A strand with an exposed edge poses a particular chemical problem: its backbone NH and carbonyl groups are already satisfied by water, so a binder must replace those hydrogen bonds with good geometry while accommodating the side chains around them. Here the site combines strands with neighbouring helices, and mixes charged, polar and hydrophobic groups. The target is a GIY-YIG nuclease family protein from the Bacteroidota/Chlorobiota group, and the binder is a nanobody.

Target sequence: MQKYFVYILQSDRGRHYIGQTSDLERRITEHNTPHNGFTGTTEKWEIQDYIEMPNRHEAMVLEHHLKKLKNWRKALKYLKELKMKK

Starting nanobody: QVQLQESGGGLVQAGGSLRLSCTASGRISPLYAMGWFRQAPGKDREFVAAISWSGTRTDNAGSVKGRFTISRDNAKNTVYLQMNSLKPEDTAVYYCAAIRGFSNRGVGDVVYWGQGTQVTVSS

Backbone model:
């Protein structure tokens, strides 16, 4: 069964990233691999929290909601509270 | 399936030191922080310390700050807890834990537990 995740990262430069993916381990590896473009070259990214979602649509909806908060601390709090309701 | 094996527990005099080790039997996903929890007799299991996947960030419970240091050696698949200036109230079973993300500190956030190692601090 395919899994979907919504996640929050923090870098060693203090930056934050919110995303969704069906393969969280590969995605975090991509964030930490120097490439031209997407992820910057020397920044180290760490998982702060994540949640498994039942399908891609719900993962995309949650990702969008978290990004609209425009505040990573609120996003982390929202994820924590969502996990506690389960 | 990952198995966590603690070692290094034992009996020590107050003021003394111990170093706990936790070795994983398989690959620990970069999704997990690693940490230590403890459970004293008659009390709930509580967070002690955590270290991020890369090892660049650490956090300690207030009761052990300045006395306990968590570290890791990814080449050996091992996490350490250096416990200095031990007090009788540190007496507990210590559990190694894989925690879903570095920001989490609750027992409900633990994905894998070790079997525990007893630490006893005598007066």
């Amino acid at each position: 069964m395919q899994k979907y995740f919504v996640y929050i990262l923090q870098s060693d430069r203090g930056r934050h990233y919110i995303g969704q993916t069906s393969d969280l381990e590969r995605r975090i590896t991509e964030h930490n691999t120097p490439h031209n473009g997407f992820t910057g070259t020397t920044e180290k990214w760490e998982i702060q929290d994540y949640i498994e979602m039942p399908n891609r649509h719900e993962a995309m909806v949650l990702e969008h909601h978290l990004k609209k908060l425009k505040n990573w601390r609120k996003a982390l709090k929202y994820l924590k509270e969502l996990k506690m309701k389960k | 399936q990952v198995q966590l094996q603690e070692s290094g527990g034992g009996l020590v005099q107050a003021g003394g030191s111990l170093r706990l080790s936790c070795t994983a039997s398989g690959r620990i996903s970069p999704l997990y922080a690693m940490g230590w929890f403890r459970q004293a007799p008659g009390k709930d299991r509580e967070f002690v310390a955590a270290i991020s996947w890369s090892g660049t960030r650490t956090d300690n419970a207030g009761s052990v700050k300045g006395r306990f240091t968590i570290s890791r050696d990814n080449a050996k698949n091992t996490v350490y807890l250096q416990m200095n200036s031990l007090k009788p109230e540190d007496t507990a079973v210590y559990y190694c834990a894989a925690i879903r993300g570095f920001s989490n500190r609750g027992v409900g956030d633990v994905v894998y537990w070790g079997q525990g190692t007893q630490v006893t601090v005598s007066s």

Residues are numbered sequentially along each chain, not by an antibody scheme. All structures and outcomes are computed: each verdict rests on a model's assessment of the interface, with nothing measured.

Initially, the binder's CDR1 meets target L24, E25, I28 and I47. CDR2 hydrogen-bonds to target E46 and S11, and CDR3 runs along target I47 to Y50. Every edit is to the binder, and each variant is compared with the reference, the best design so far.

## Variant 1: R57N

R57N leaves predicted affinity about the same. In CDR2, R57 lies against target Q10 and hydrogen-bonds to the backbone of target S11, whereas the shorter asparagine only grazes Q10. Those contacts appear dispensable, but the reference keeps R57.

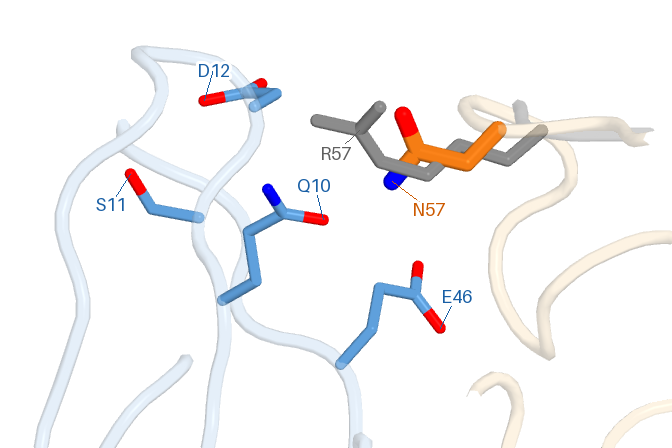
R57N near target Q10, S11, D12 and E46, with the old side chain gray, the new one orange and target residues blue. Each close-up shows one of several predicted models, with close polar atoms joined by dashes; a bond that most other predictions lack is treated as absent in the text.

## Variant 2: S29V

S29V is predicted to destabilize the complex severely. The hydroxyl of S29, in CDR1, hydrogen-bonds to target E25. Valine is branched and has no side-chain donor to offer a carboxylate. The model cannot place this variant reliably, so that explanation remains an inference.

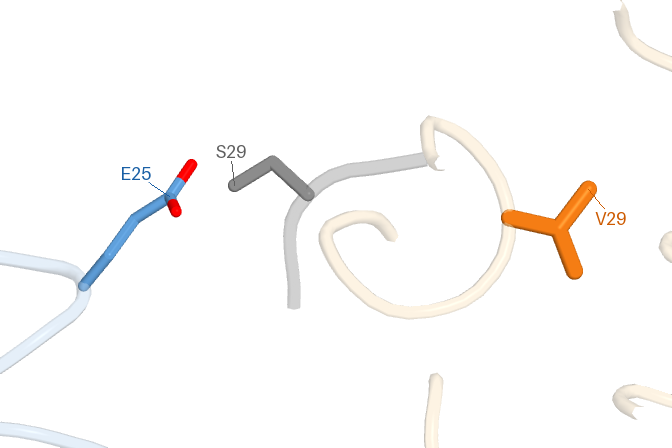
S29V beside target E25, with the variant laid onto the earlier design's pose.

## Variant 3: R100K

R100K is predicted to be harmless, though no improvement. At this CDR3 position, lysine rests against target Y50 just as arginine does. Both offer a long aliphatic stem and a positive tip, so the guanidinium itself seems unnecessary. The reference stands.

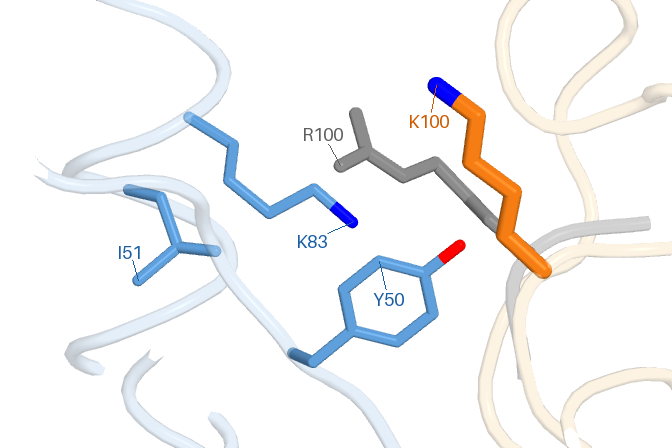
R100K with target Y50, I51 and K83.

## Variant 4: S29N/T56G

With S29N/T56G, predicted affinity falls steeply. In the reference, S29 bonds to target E25, while T56 in CDR2 only brushes target E46; the variant has no dependable binding geometry. Asparagine can donate a hydrogen bond, but its longer reach may not suit the space. Glycine could also loosen CDR2, so neither edit can be blamed alone.

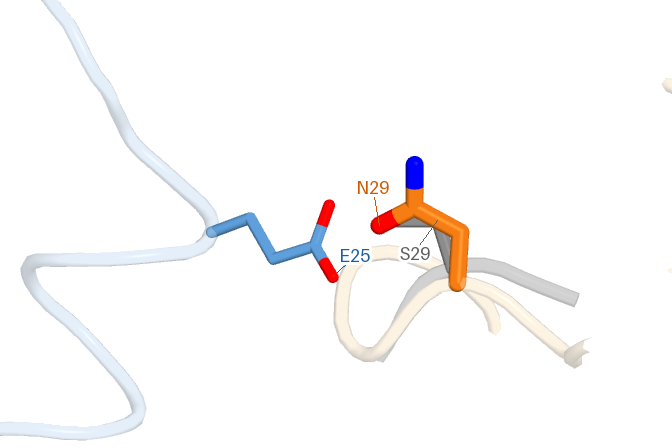
S29N beside target E25.

## Variant 5: S29F

S29F brings a large predicted loss. A bulky ring replaces the hydroxyl that serves target E25, and the placement of the binder again becomes uncertain. Together, the substitutions at 29 suggest a need for a side chain that is both small and able to donate a hydrogen bond.

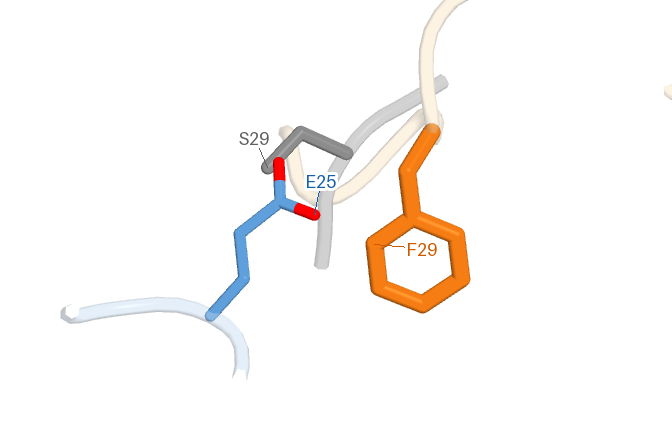
S29F beside target E25, with the variant superposed on the earlier design's pose.

## Variant 6: L31V

Predicted affinity rises with L31V. In CDR1, leucine sits against target L24, E25 and I47; valine keeps these partners and adds target Y50. A smaller side chain can gain contact if it lets the surfaces settle closer, which may be what happens on this largely hydrophobic patch. This variant becomes the reference.

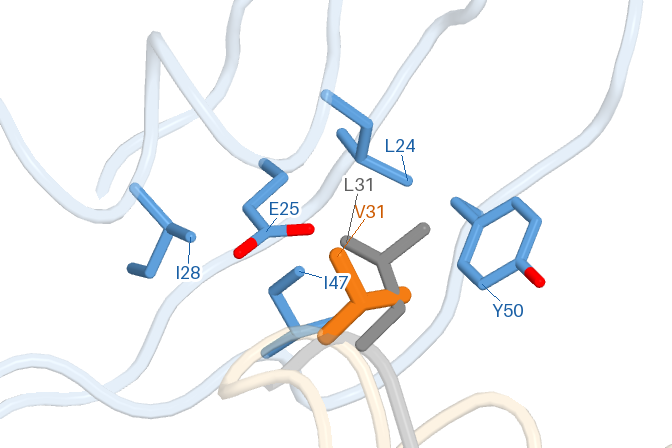
L31V among target L24, E25, I28, I47 and Y50.

## Variant 7: S52G/R100E

S52G/R100E is predicted to stabilize the complex. In CDR2, glycine gives up most of serine's contact with target E46, while binder S54 now packs there, and binder F102 gains contact with target Q48. In CDR3, glutamate keeps the contact with target Y50 and removes a positive charge close to target K83.

Relief of repulsion and extra room near E46 are both plausible causes, and the pair does not separate them. Both edits enter the reference.

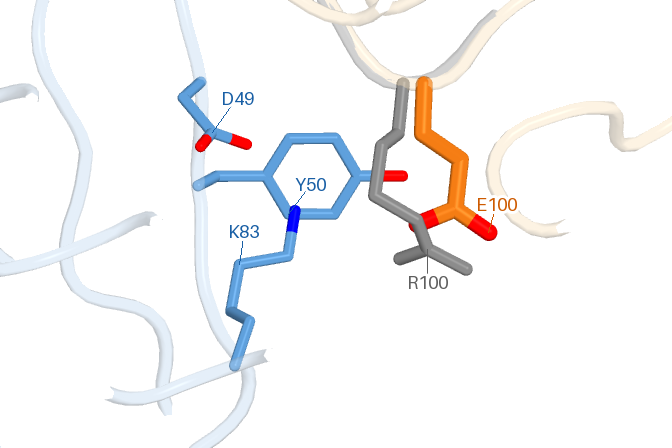
R100E with target D49, Y50 and K83.

## Variant 8: F102Y

F102Y is predicted to be harmful. F102, in CDR3, pairs its backbone with those of target I47 and Q48. Tyrosine hydrogen-bonds to target Q10 and packs more widely, but the backbone bond to Q48 disappears. Nearby, binder T56 gains contacts with target K44 and E46 as binder S54 loses its packing on E46. The new side-chain contacts apparently do not repay the disturbed strand pairing.

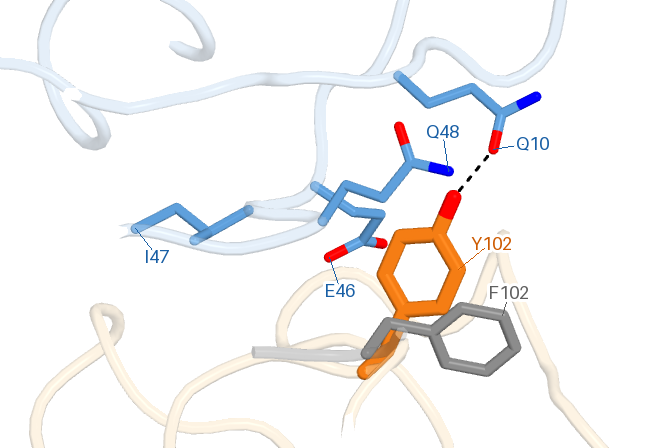
F102Y among target Q10, E46, I47 and Q48.

## Variant 9: F102H

For F102H, predicted affinity is much lower. Histidine also hydrogen-bonds to target Q10, and it too keeps the backbone bond to I47 while losing the one to Q48. Both polar rings may pull the loop out of line by engaging Q10. The contacts do not clearly explain why histidine fares worse.

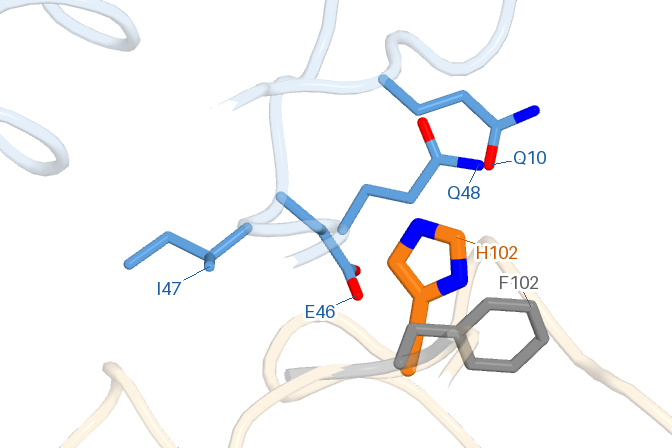
F102H among target Q10, E46, I47 and Q48.

## Variant 10: R57Y/N104Y

R57Y/N104Y sharply lowers predicted affinity. In the reference, R57 hydrogen-bonds to target Q10, and N104 in CDR3 bonds to both target D49 and K80. An amide suits that acid and base because it can both donate and accept. Tyrosine may be too large for the role, but no trustworthy complex emerges, and the edit at 57 could contribute.

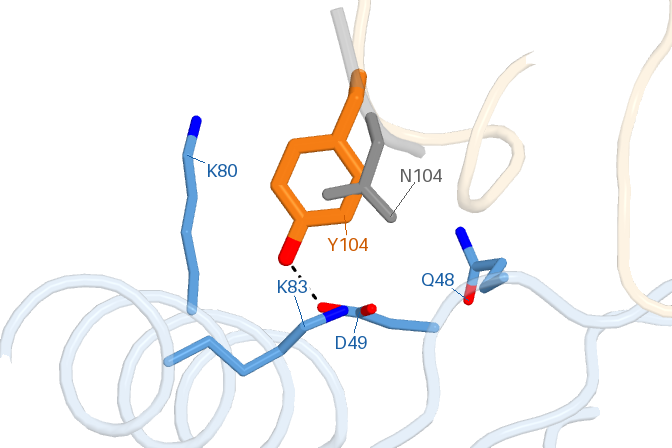
N104Y near target Q48, D49, K80 and K83.

## Variant 11: F102L/N104Y

F102L/N104Y is likewise predicted to be very harmful. It removes the ring beside target Q48 and the amide between target D49 and K80, and the model finds no convincing arrangement. N104Y is common to this variant and the previous one, which makes it suspect, though it is never tested alone.

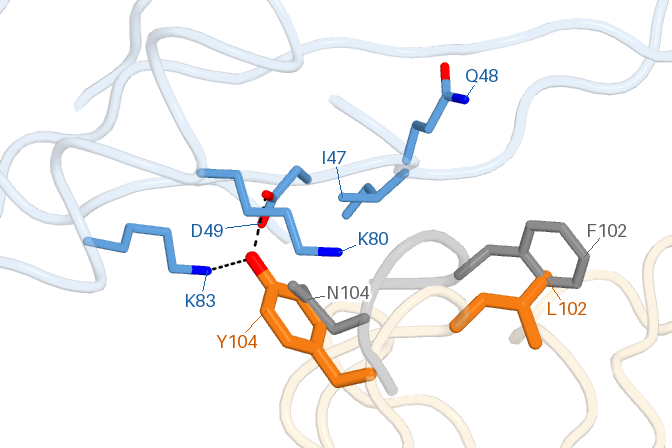
N104Y and F102L with target I47, Q48, D49, K80 and K83.

## Variant 12: G101S

G101S causes a steep predicted loss. G101, in CDR3, only skims target I47, Q48 and Y50. Serine adds a hydrogen bond to target D49 and contact with Y50, yet binder E100 loses its packing on Y50 and binder F102 loses both backbone bonds to the strand. Glycine probably supplies the clearance or backbone shape that this pairing needs.

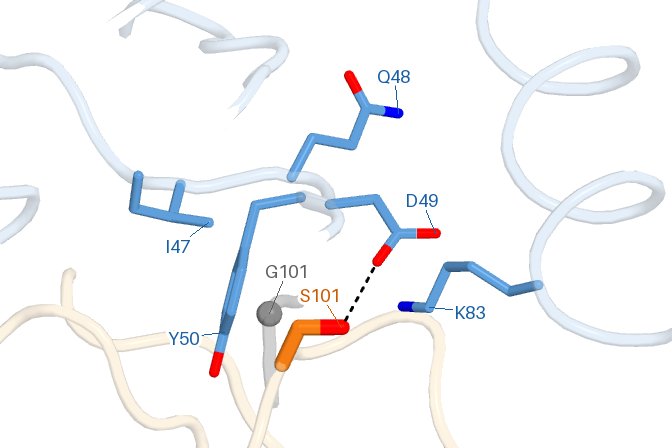
G101S with target I47, Q48, D49, Y50 and K83.

## Variant 13: S54Y

S54Y yields a predicted gain. At this CDR2 position, tyrosine gives up serine's side-chain hydrogen bond to target E46, keeps the backbone bond and packing, and reaches target N32 on the helix. Binder T56 now touches target K44 and bonds to E46 through both backbone and side chain, while binder R57 loses its bond to target Q10. The ring seems to cover extra surface while T56 takes over the polar role. S54Y joins the reference.

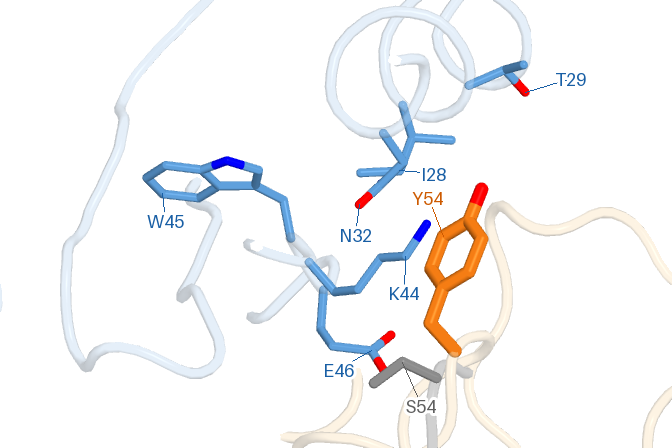
S54Y among target I28, T29, N32, K44, W45 and E46.

## Variant 14: E100S

E100S makes little difference to predicted affinity. In the current reference, E100 forms a salt bridge with target K83. Serine loses it, and binder S103 loses a backbone bond to target K80, but contact with target Y50 persists. The salt bridge thus appears to add little, as is common where charges remain well solvated. The reference retains E100.

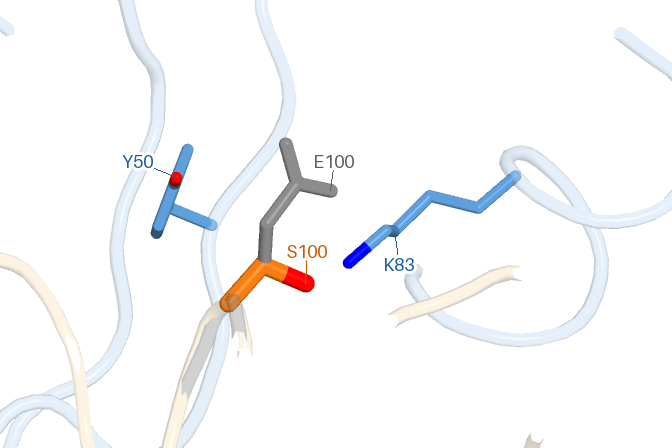
E100S with target Y50 and K83.

## Variant 15: Y32H

Y32H is predicted to destabilize the complex. Y32, in CDR1, hardly meets target Y50, whereas histidine packs against it and forms a hydrogen bond. These contacts do not explain the loss; tyrosine may support the binder's own loops.

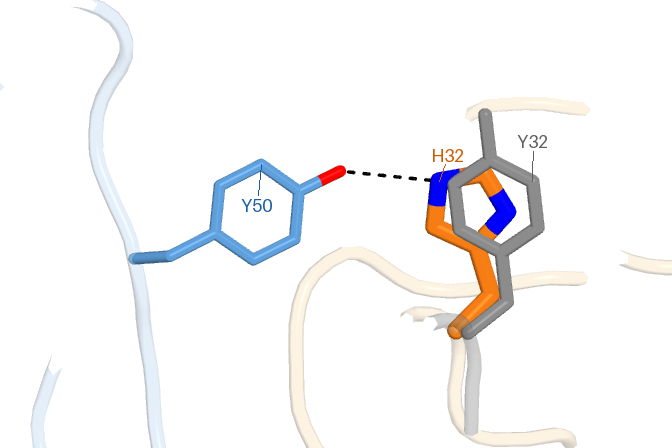
Y32H beside target Y50.

## Variant 16: G52N

With G52N, predicted affinity drops sharply. Glycine makes only faint contact with target E46, while asparagine presses against it and hydrogen-bonds to it. Binder W53 and Y54 both lose their backbone bonds to E46, and Y54 shifts its packing from E46 to target K44. New bonds from Y54 to target N32 and from R57 to target Q10 do not compensate. The larger side chain probably displaces the CDR2 backbone.

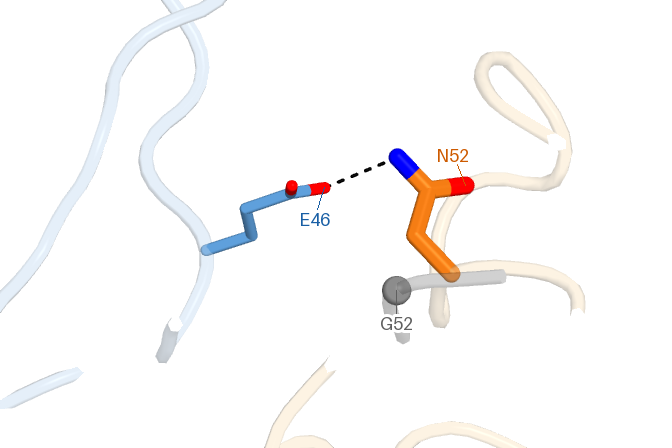
G52N beside target E46.

## What the target wants

The best design is variant 13, carrying L31V/S52G/S54Y/R100E. Its predicted affinity is far higher than that of the start, and its interface is modelled with confidence.

Final nanobody: QVQLQESGGGLVQAGGSLRLSCTASGRISPVYAMGWFRQAPGKDREFVAAIGWYGTRTDNAGSVKGRFTISRDNAKNTVYLQMNSLKPEDTAVYYCAAIEGFSNRGVGDVVYWGQGTQVTVSS

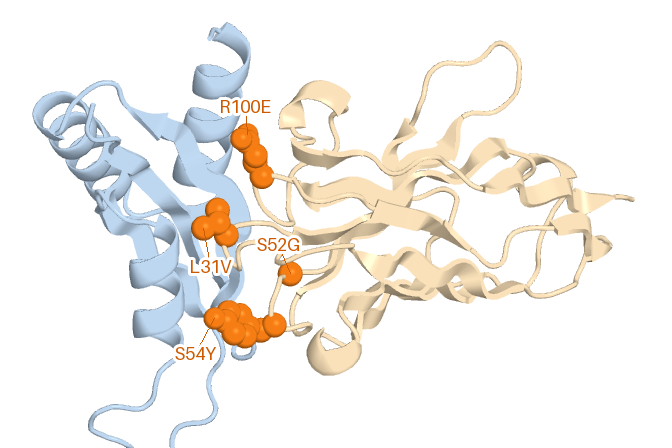
The whole final complex, with the target pale blue, the binder pale orange and side chains that differ from the start as orange spheres.

Above all, the predictions favor preserving backbone hydrogen bonds along the target strand: binder residues 53 to 56 with target E46, and binder F102 and S103 with target I47 and Q48. That calls for very little bulk at binder 52, glycine at 101 and phenylalanine rather than a polar ring at 102.

Around this core, they favor serine at binder 29 facing target E25, which binder R27 also engages, and compact valine at 31 against target L24, I47 and Y50. Tyrosine is preferred at binder 54, reaching target N32, and at 32. Asparagine at 104 is worth keeping between target D49 and K80, though that evidence comes from paired edits. Binder 57 tolerates asparagine, and 100 needs no salt bridge, although a positive charge near target K83 may be unfavorable.

The main things to avoid are bulk at binder 29 and side-chain hydrogen bonds gained at the expense of backbone pairing.